The target is a DUF86 domain-containing protein from Brevundimonas.

Target sequence: MNPTDRADILRLEQISDLLDSFQRDFGGMTRAAFAASPLHQDAATHRLMHIGEKTNHLSDDLKARHPDIPWREMKGFRHIAAHAYERVSPDLVWTTMTGRLGPVRDMVTAELGRDAERAAQDRAGLDPER

Starting minibinder sequence: MSKREMIAEYIEENPDEIVEIAKKDEKAFNKILRILAFLMFGKSGGDKLDEYLEELYESVDAESLREFLQKVLKA

Backbone model:
Amino acid sequence: MNPTDRADILRLEQISDLLDSFQRDFGGMTRAAFAASPLHQDAATHRLMHIGEKTNHLSDDLKARHPDIPWREMKGFRHIAAHAYERVSPDLVWTTMTGRLGPVRDMVTAELGRDAERAAQDRAGLDPER
Amino acid sequence: MSKREMIAEYIEENPDEIVEIAKKDEKAFNKILRILAFLMFGKSGGDKLDEYLEELYESVDAESLREFLQKVLKA
């Protein structure tokens, strides 16, 4: 595996951990509870910014496999939001973390699955007829 | 060129201008982010995007951004 592919896999694993952390730490929280908690708002915003940075640094080859993900818009969002984290609307943070990370999760799952299948093929010397 | 592509290209080509507008105007800051979040996660289909673009146009003072928004809304 070349260094670029290894770096992508490491970033995807970090993104996966961040995505899992939302369910772990915010699961079961209501919109009203979130709106009343600057602590949770700050944590969610920070984690979204981390996911954005890691997705921005994924390789062009990986991004080309997922043309339905809006990579340019994600980069623009992070660029603007990073200048004033405290001003990002709590409602926007809530809607993003509760309903809008699915495509990122799907991409992460697909790419990590692709790597696992490649590794299994290498060990077995098989062409995967699927 | 689609509205999504026009908006993404404008932000990519004018990153400092957009940031300065957003810094001076808290309402514009969140309206710009709302548009980007819609483009990242919303389905295609223009009525909601047009509504968001019109609301940004009505709230922003910067002539260059207003001119761009008029162009996008016309497309």

All structures and binding effects here are computed predictions, not experimental findings.

The first variant changes binder Glu9 to Asn, Glu26 to Ser, Ala37 to Leu and Asp61 to Glu. Glu9 grazes target Arg72, Glu26 rests on target Arg87, Ala37 lies against target Phe77, and Asp61 sits in a loop without steady contact. With these substitutions, predicted binding improves, and the variant becomes the parent, the best design so far. Asn9 hydrogen-bonds to Arg72, Ser26 only brushes Arg87, Leu37 reaches target Thr95 and Arg100, and Glu61 stays clear. Binder Asn30 and Arg34 also meet target Leu92. The new hydrogen bond and added packing may both help, but their effects cannot be separated.

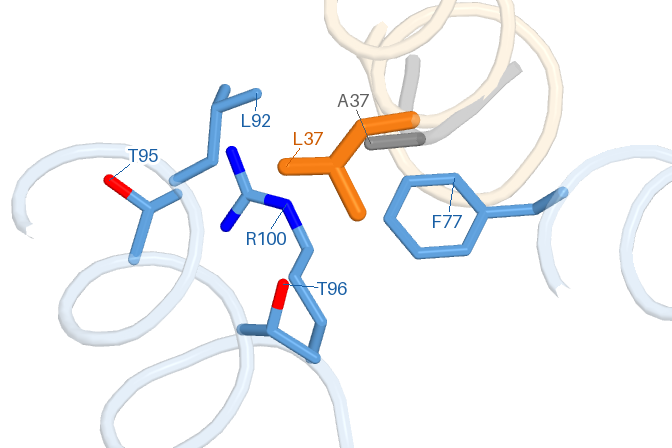
Ala37 to Leu near target Phe77, Thr95 and Arg100, with the old side chain gray, the new one orange and target residues blue. Only one of the repeated predictions is pictured each time, with dashes for its possible hydrogen bonds; the text goes by what most predictions agree on, which may be fewer bonds.

Next, Ala8 in the binder's first helix goes to Leu. The alanine scarcely reaches target Arg72 and Glu73. If this substitution is built in, the target is expected to find the binder a far tighter partner, so it is carried forward. Leu8 lies against both residues. Charged side chains have nonpolar stems, and leucine probably covers these where a methyl group falls short.

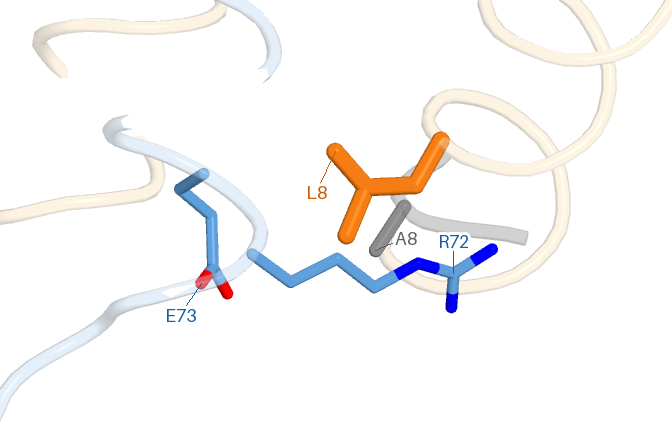
Ala8 to Leu beside target Arg72 and Glu73.

Binder Lys23 to Tyr is paired with Phe41 to Tyr. Lys23 hydrogen-bonds through its backbone to target Arg87, and Phe41 leans on target Arg100. What the pair does is reduce predicted binding, and the parent stays. Tyr23 contacts target Ala84, Glu86 and Arg87 and hydrogen-bonds to Glu86, while Tyr41 adds a hydrogen bond to the Arg100 backbone. Binder Arg34 leaves target Leu92, but the contacts do not clearly explain the decline.

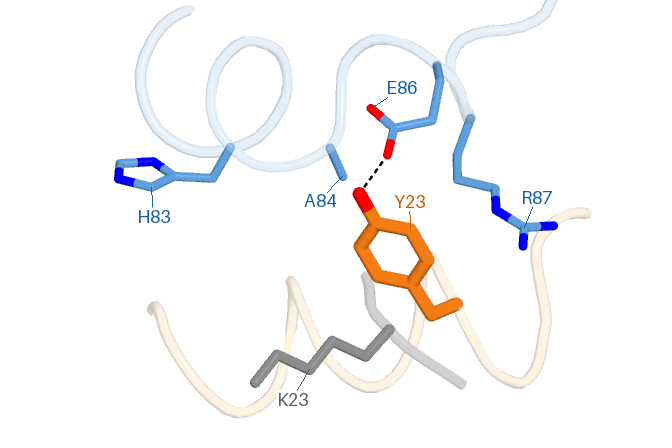
Lys23 to Tyr near target Ala84, Glu86 and Arg87.

Another variant takes Asn30 to Gln and Leu36 to Trp, both in the binder's third helix. Asn30 hydrogen-bonds to the backbone of target Arg87 and Ser89, and Leu36 sits against target Gly76 and Phe77. In the model, this variant engages the target far less strongly than the parent does, and is dropped. It has no reliable placement from which to read contacts. Glutamine may be too long for the backbone hydrogen bonds, or tryptophan too bulky for the target's helix surface.

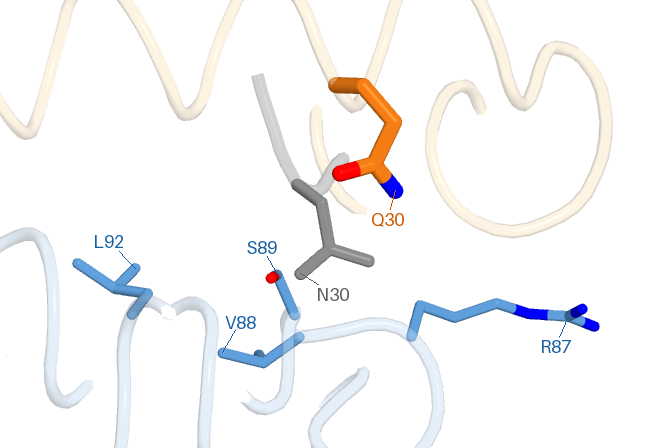
Asn30 to Gln by target Arg87, Val88, Ser89 and Leu92.

Binder Asn9 to His, Glu12 to Tyr, Ser26 to Asp and Phe29 to Leu come together. Asn9 hydrogen-bonds to target Arg72, Glu12 forms a salt bridge with it, and Ser26 skims target Arg87. Phe29 spans target Ile80, Ala81, Ala84, Arg87 and Val88. Upon these substitutions, the complex is predicted to form far less readily, and none is kept. His9 lets go of Arg72, Tyr12 trades the salt bridge for packing and a hydrogen bond to that residue's backbone, and Leu29 retains only Ala84 and Arg87. Asp26 gains a salt bridge with Arg87, which apparently cannot offset the lost polar contacts and nonpolar coverage.

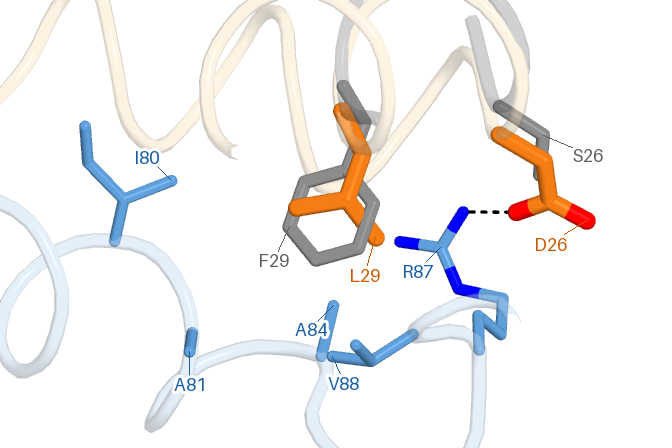
Phe29 to Leu and Ser26 to Asp near target Ile80, Ala81, Ala84, Arg87 and Val88.

The next variant changes binder Leu8 to Trp, Ile18 to Leu, Ser26 to Tyr and Leu33 to Tyr. Leu8 covers target Arg72 and Glu73, Ile18 touches target Ile80, and Ser26 is just within reach of target Arg87. Leu33 nestles among target Phe77, Ile80, Ala81, Val88 and Leu92. Versus the parent, the variant is predicted to bind far worse, and is set aside. Trp8 shifts from Arg72 toward target Gly76, Leu18 keeps Ile80, and Tyr26 rests on Arg87. Tyr33 hydrogen-bonds to target Thr96 but loses Ile80 and Ala81. The large rings at 8 and 33 plausibly fit less well than leucine.

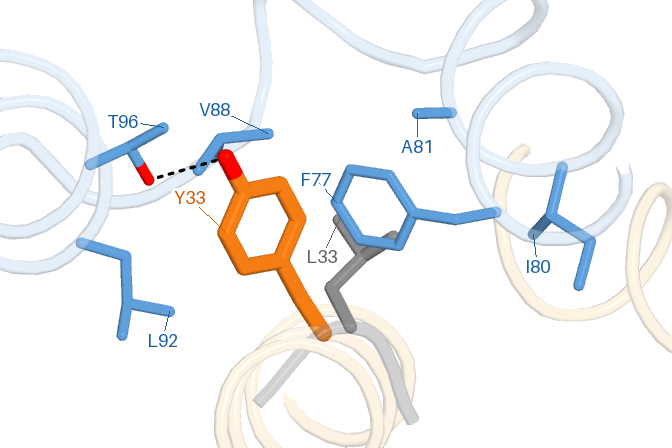
Leu33 to Tyr among target Phe77, Ile80, Ala81, Val88, Leu92 and Thr96.

Binder Lys23 to Trp comes with Asn30 to Glu. The Lys23 backbone bonds to target Arg87, while Asn30 bonds to the target backbone at Arg87 and Ser89. With this pair, predicted binding weakens sharply, and the parent is retained. The model cannot settle on a bound arrangement. A charged glutamate cannot donate hydrogen bonds as an amide does, which could matter here, though the tryptophan may also contribute.

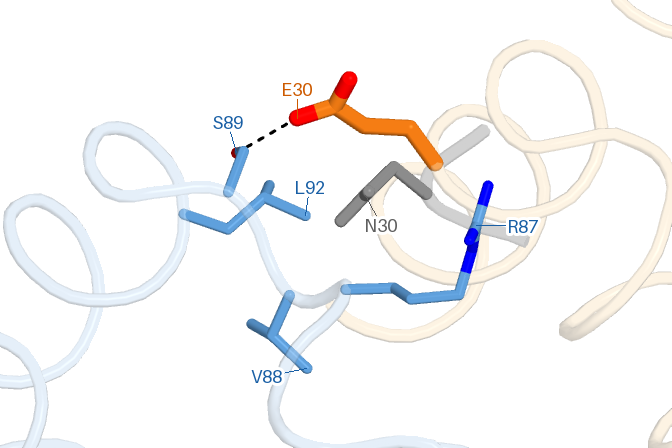
Asn30 to Glu by target Arg87, Val88, Ser89 and Leu92.

Binder Leu37, which in this parent touches target Thr95, goes to Met on its own. If methionine is introduced, the target is expected to find the binder an essentially unchanged partner, so the parent stays. Met37 turns toward target Phe77 and Leu92, while binder Asn30 and Arg34 lose touch with Leu92, and Asn30 also with target Val88. The gains and losses seem to cancel.

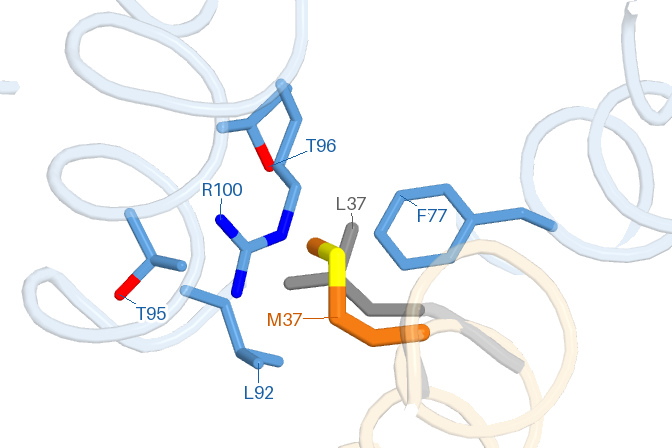
Leu37 to Met near target Phe77, Leu92 and Thr95.

Binder Phe29 to Tyr and Asn30 to Ser alter neighbors. Phe29 covers the target patch around Ile80, Ala81 and Val88, and Asn30 holds the backbone of target Arg87 and Ser89. Together they reduce predicted binding and are not kept. Tyr29 preserves the ring's contacts and adds hydrogen bonds to the backbone of target Ala81 and Ala84. Ser30 only grazes Arg87, and binder Leu33 loses target Leu92. Serine's short reach is the likelier cause, although neither substitution is tested alone.

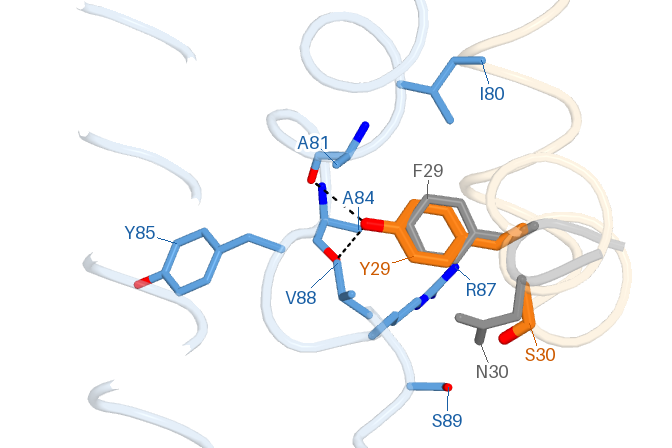
Phe29 to Tyr and Asn30 to Ser near target Ala81, Ala84, Arg87 and Ser89.

A further variant changes binder Ala22 to Ile and Leu33 to Ile. The Ala22 backbone hydrogen-bonds to target Arg87, and Leu33 fills the nonpolar patch between target Phe77 and Val88. The modelled variant engages the target less strongly than the parent, which stays. Ile22 keeps its hydrogen bond and adds target Ile80, but Ile33 loses Ile80 and Val88, and several nearby contacts shift. Isoleucine branches closer to the backbone than leucine and may fill this patch less completely.

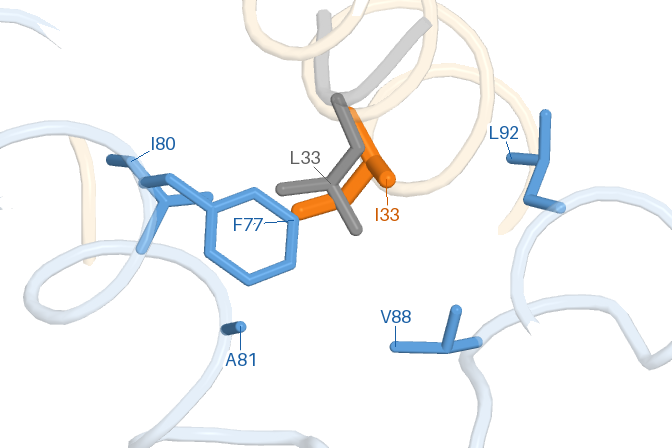
Leu33 to Ile among target Phe77, Ile80, Ala81, Val88 and Leu92.

Binder Leu39 to Arg is combined with Phe41 to Tyr. Leu39 has only glancing contact with target Glu73, and Phe41 lies on target Arg100. Upon this change, the complex is computed to form far less readily, and the variant is discarded. Arg39 meets target Pro70 and makes no salt bridge with Glu73, while Tyr41 stays on Arg100. Binder Asn30, Leu37 and Met40 lose target Leu92, Thr95 and Glu73, respectively, suggesting that the third helix sits less well.

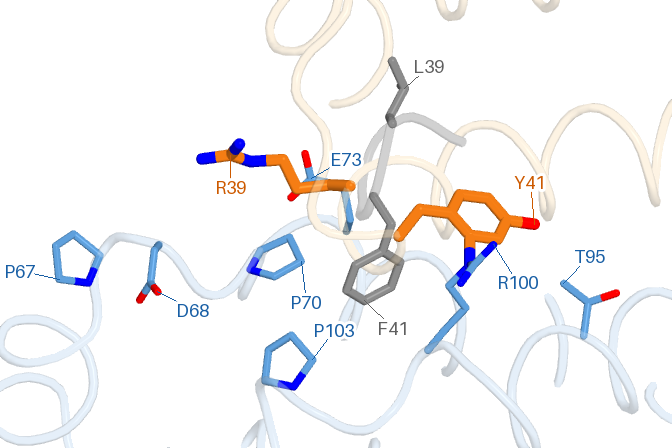
Leu39 to Arg and Phe41 to Tyr near target Pro70, Glu73 and Arg100.

The following variant takes binder Ala22 to Ile, Asn30 to Gln, Leu33 to Phe and Met40 to Leu. Ala22 and Asn30 hydrogen-bond to target Arg87, Leu33 occupies the patch beside target Phe77, and Met40 contacts target Pro70, Glu73, Met74 and Phe77. Versus the parent, it is predicted to bind far worse and is not kept. No dependable complex emerges. Gln30 appears in an earlier variant that also lacks one, which makes it a suspect, but other central residues change too.

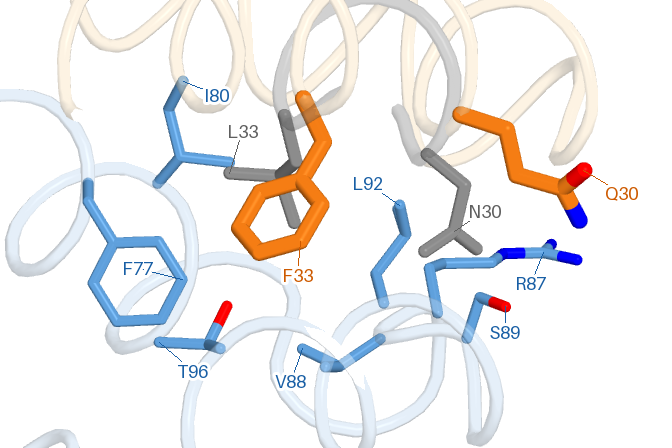
Leu33 to Phe and Asn30 to Gln near target Phe77, Ile80, Arg87 and Ser89.

Binder Leu36, lying against target Gly76 and Phe77, goes to Ala alone. With this substitution, predicted binding weakens greatly, and the leucine stays. Ala36 touches only Phe77, while binder Phe29 loses target Ala81 and binder Met40 loses target Pro70. Glycine has no side chain, so Gly76 probably leaves a hollow that leucine fills and alanine cannot.

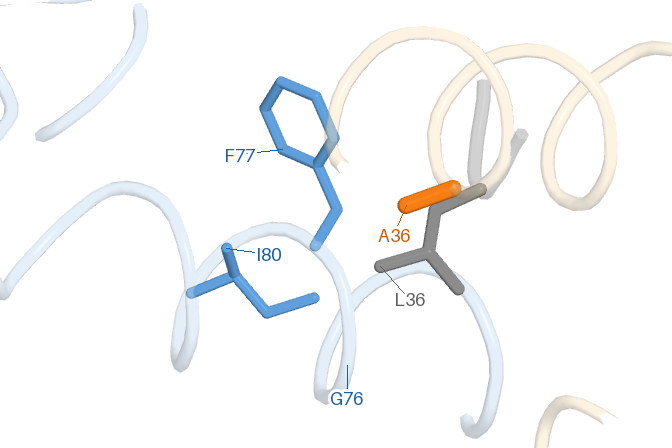
Leu36 to Ala by target Gly76, Phe77 and Ile80.

In the binder's first helix, Arg4 goes to Glu and Asn9 to Ser. Arg4 forms a salt bridge with target Glu73, and Asn9 hydrogen-bonds to target Arg72. If both are swapped, the target is expected to find the binder about as good a partner, and the parent is retained. Glu4 makes no lasting contact, Ser9 hardly reaches Arg72, and binder Pro15 picks up target His79. The two polar links appear dispensable, perhaps because water competes for them.

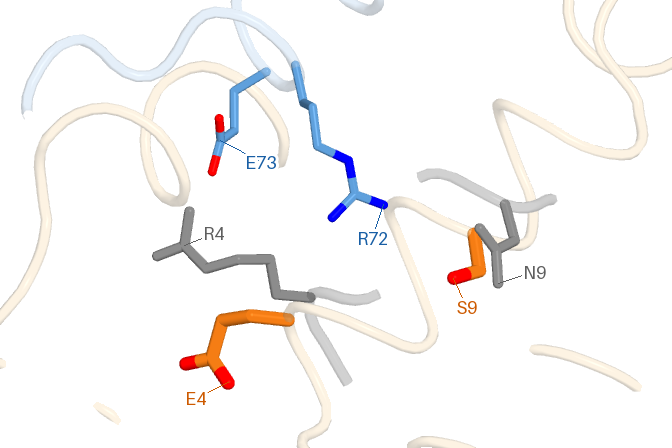
Arg4 to Glu and Asn9 to Ser near target Arg72 and Glu73.

Binder Met40 to Tyr is a single substitution of the residue set among target Pro70, Glu73, Met74 and Phe77. Its effect is to cut predicted binding steeply, so it is not adopted. Tyr40 keeps Pro70 and Met74 and reaches target Arg100, hydrogen-bonding to its backbone, but gives up Glu73 and Phe77. A flexible methionine likely follows this surface in a way that a rigid ring cannot.

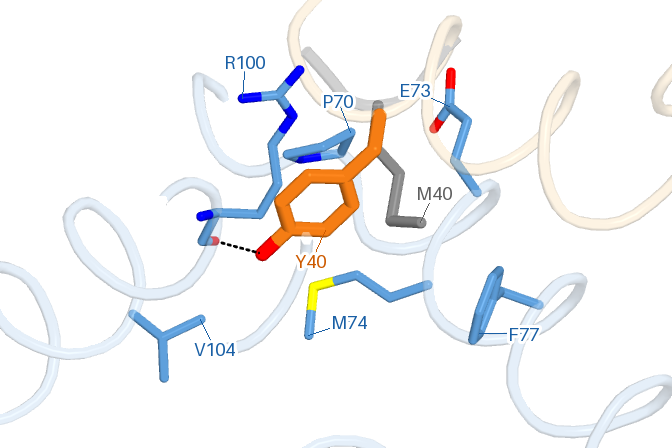
Met40 to Tyr among target Pro70, Glu73, Met74, Phe77 and Arg100.

Binder Leu37 to Ala is paired with Phe41 to Gly. Leu37 touches target Thr95, and Phe41 rests on target Arg100. In the model, this variant engages the target more strongly than the parent does, and replaces it. The Ala37 backbone hydrogen-bonds to Arg100, which Gly41 only brushes, and a few contacts elsewhere disappear. Removing bulk may let Arg100 approach the binder backbone, though the credit cannot be divided. The return to alanine also suggests that Leu37 is not essential to the first variant's gain.

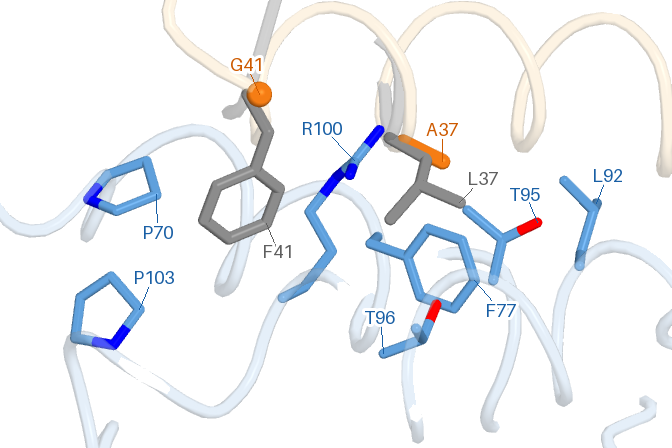
Leu37 to Ala and Phe41 to Gly near target Thr95 and Arg100.

On this parent, binder Asn9 goes to Glu, Ile18 to Asn, Asn30 to Met and Ala37 to Asp. Asn9 bonds to target Arg72, Ile18 touches target Ile80, Asn30 bonds to the backbone of target Arg87 and Ser89, and the Ala37 backbone bonds to target Arg100. Upon these substitutions, the complex is predicted to form far less readily, and the parent stands. Glu9 and Asn18 scarcely meet their partners, and Met30 stays in contact but lacks the hydrogen bonds. Asp37 gains a salt bridge with Arg100, which seemingly cannot make up for the losses at 18 and 30.

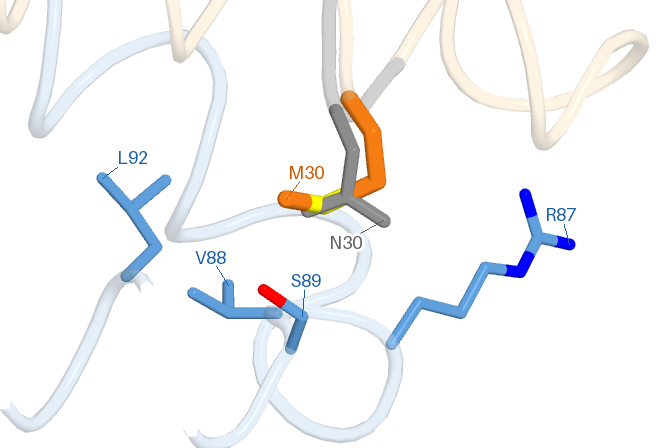
Asn30 to Met by target Arg87, Val88, Ser89 and Leu92.

The best design overall carries Ala8 to Leu, Glu9 to Asn, Glu26 to Ser, Phe41 to Gly and Asp61 to Glu. It has a confidently modelled interface and is predicted to bind far better than the start.

Final sequence: MSKREMILNYIEENPDEIVEIAKKDSKAFNKILRILAFLMGGKSGGDKLDEYLEELYESVEAESLREFLQKVLKA

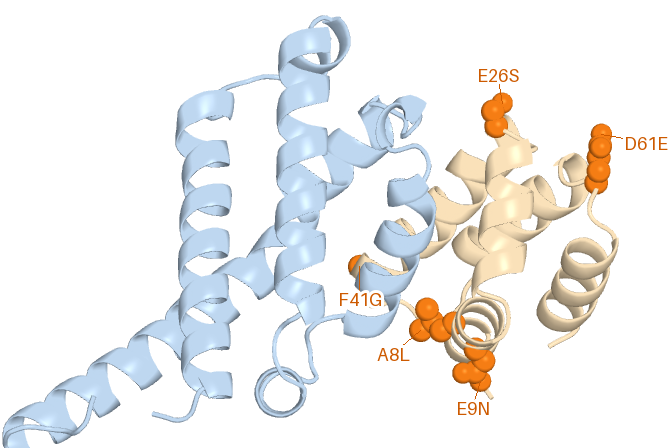
The final complex, with the target pale blue, the binder pale orange and side chains that differ from the start as orange spheres.

The predictions favor a binder that covers the target's nonpolar surface with closely fitting side chains. The clearest evidence, from single substitutions, supports binder Leu8 over target Arg72 and Glu73, Leu36 over target Gly76 and Phe77, and a flexible Met40 between target Pro70 and Phe77. Combined substitutions point to an aromatic ring at binder position 29 and leucine at 33 for the patch around target Ile80, Ala81 and Val88, with a nonpolar residue at 18 beside it.

Among polar contacts, the predictions favor binder Asn30 against the backbone of target Arg87 and Ser89: every variant replacing it fares worse, though always with other substitutions present. Binder Glu12 keeps its salt bridge with target Arg72, while positions 4 and 9 look more tolerant. Near target Arg100, small residues at binder positions 37 and 41 are favored together. The models argue against shrinking Leu36, putting large rings at 33 or 40, and giving up close packing for an extra hydrogen bond or salt bridge.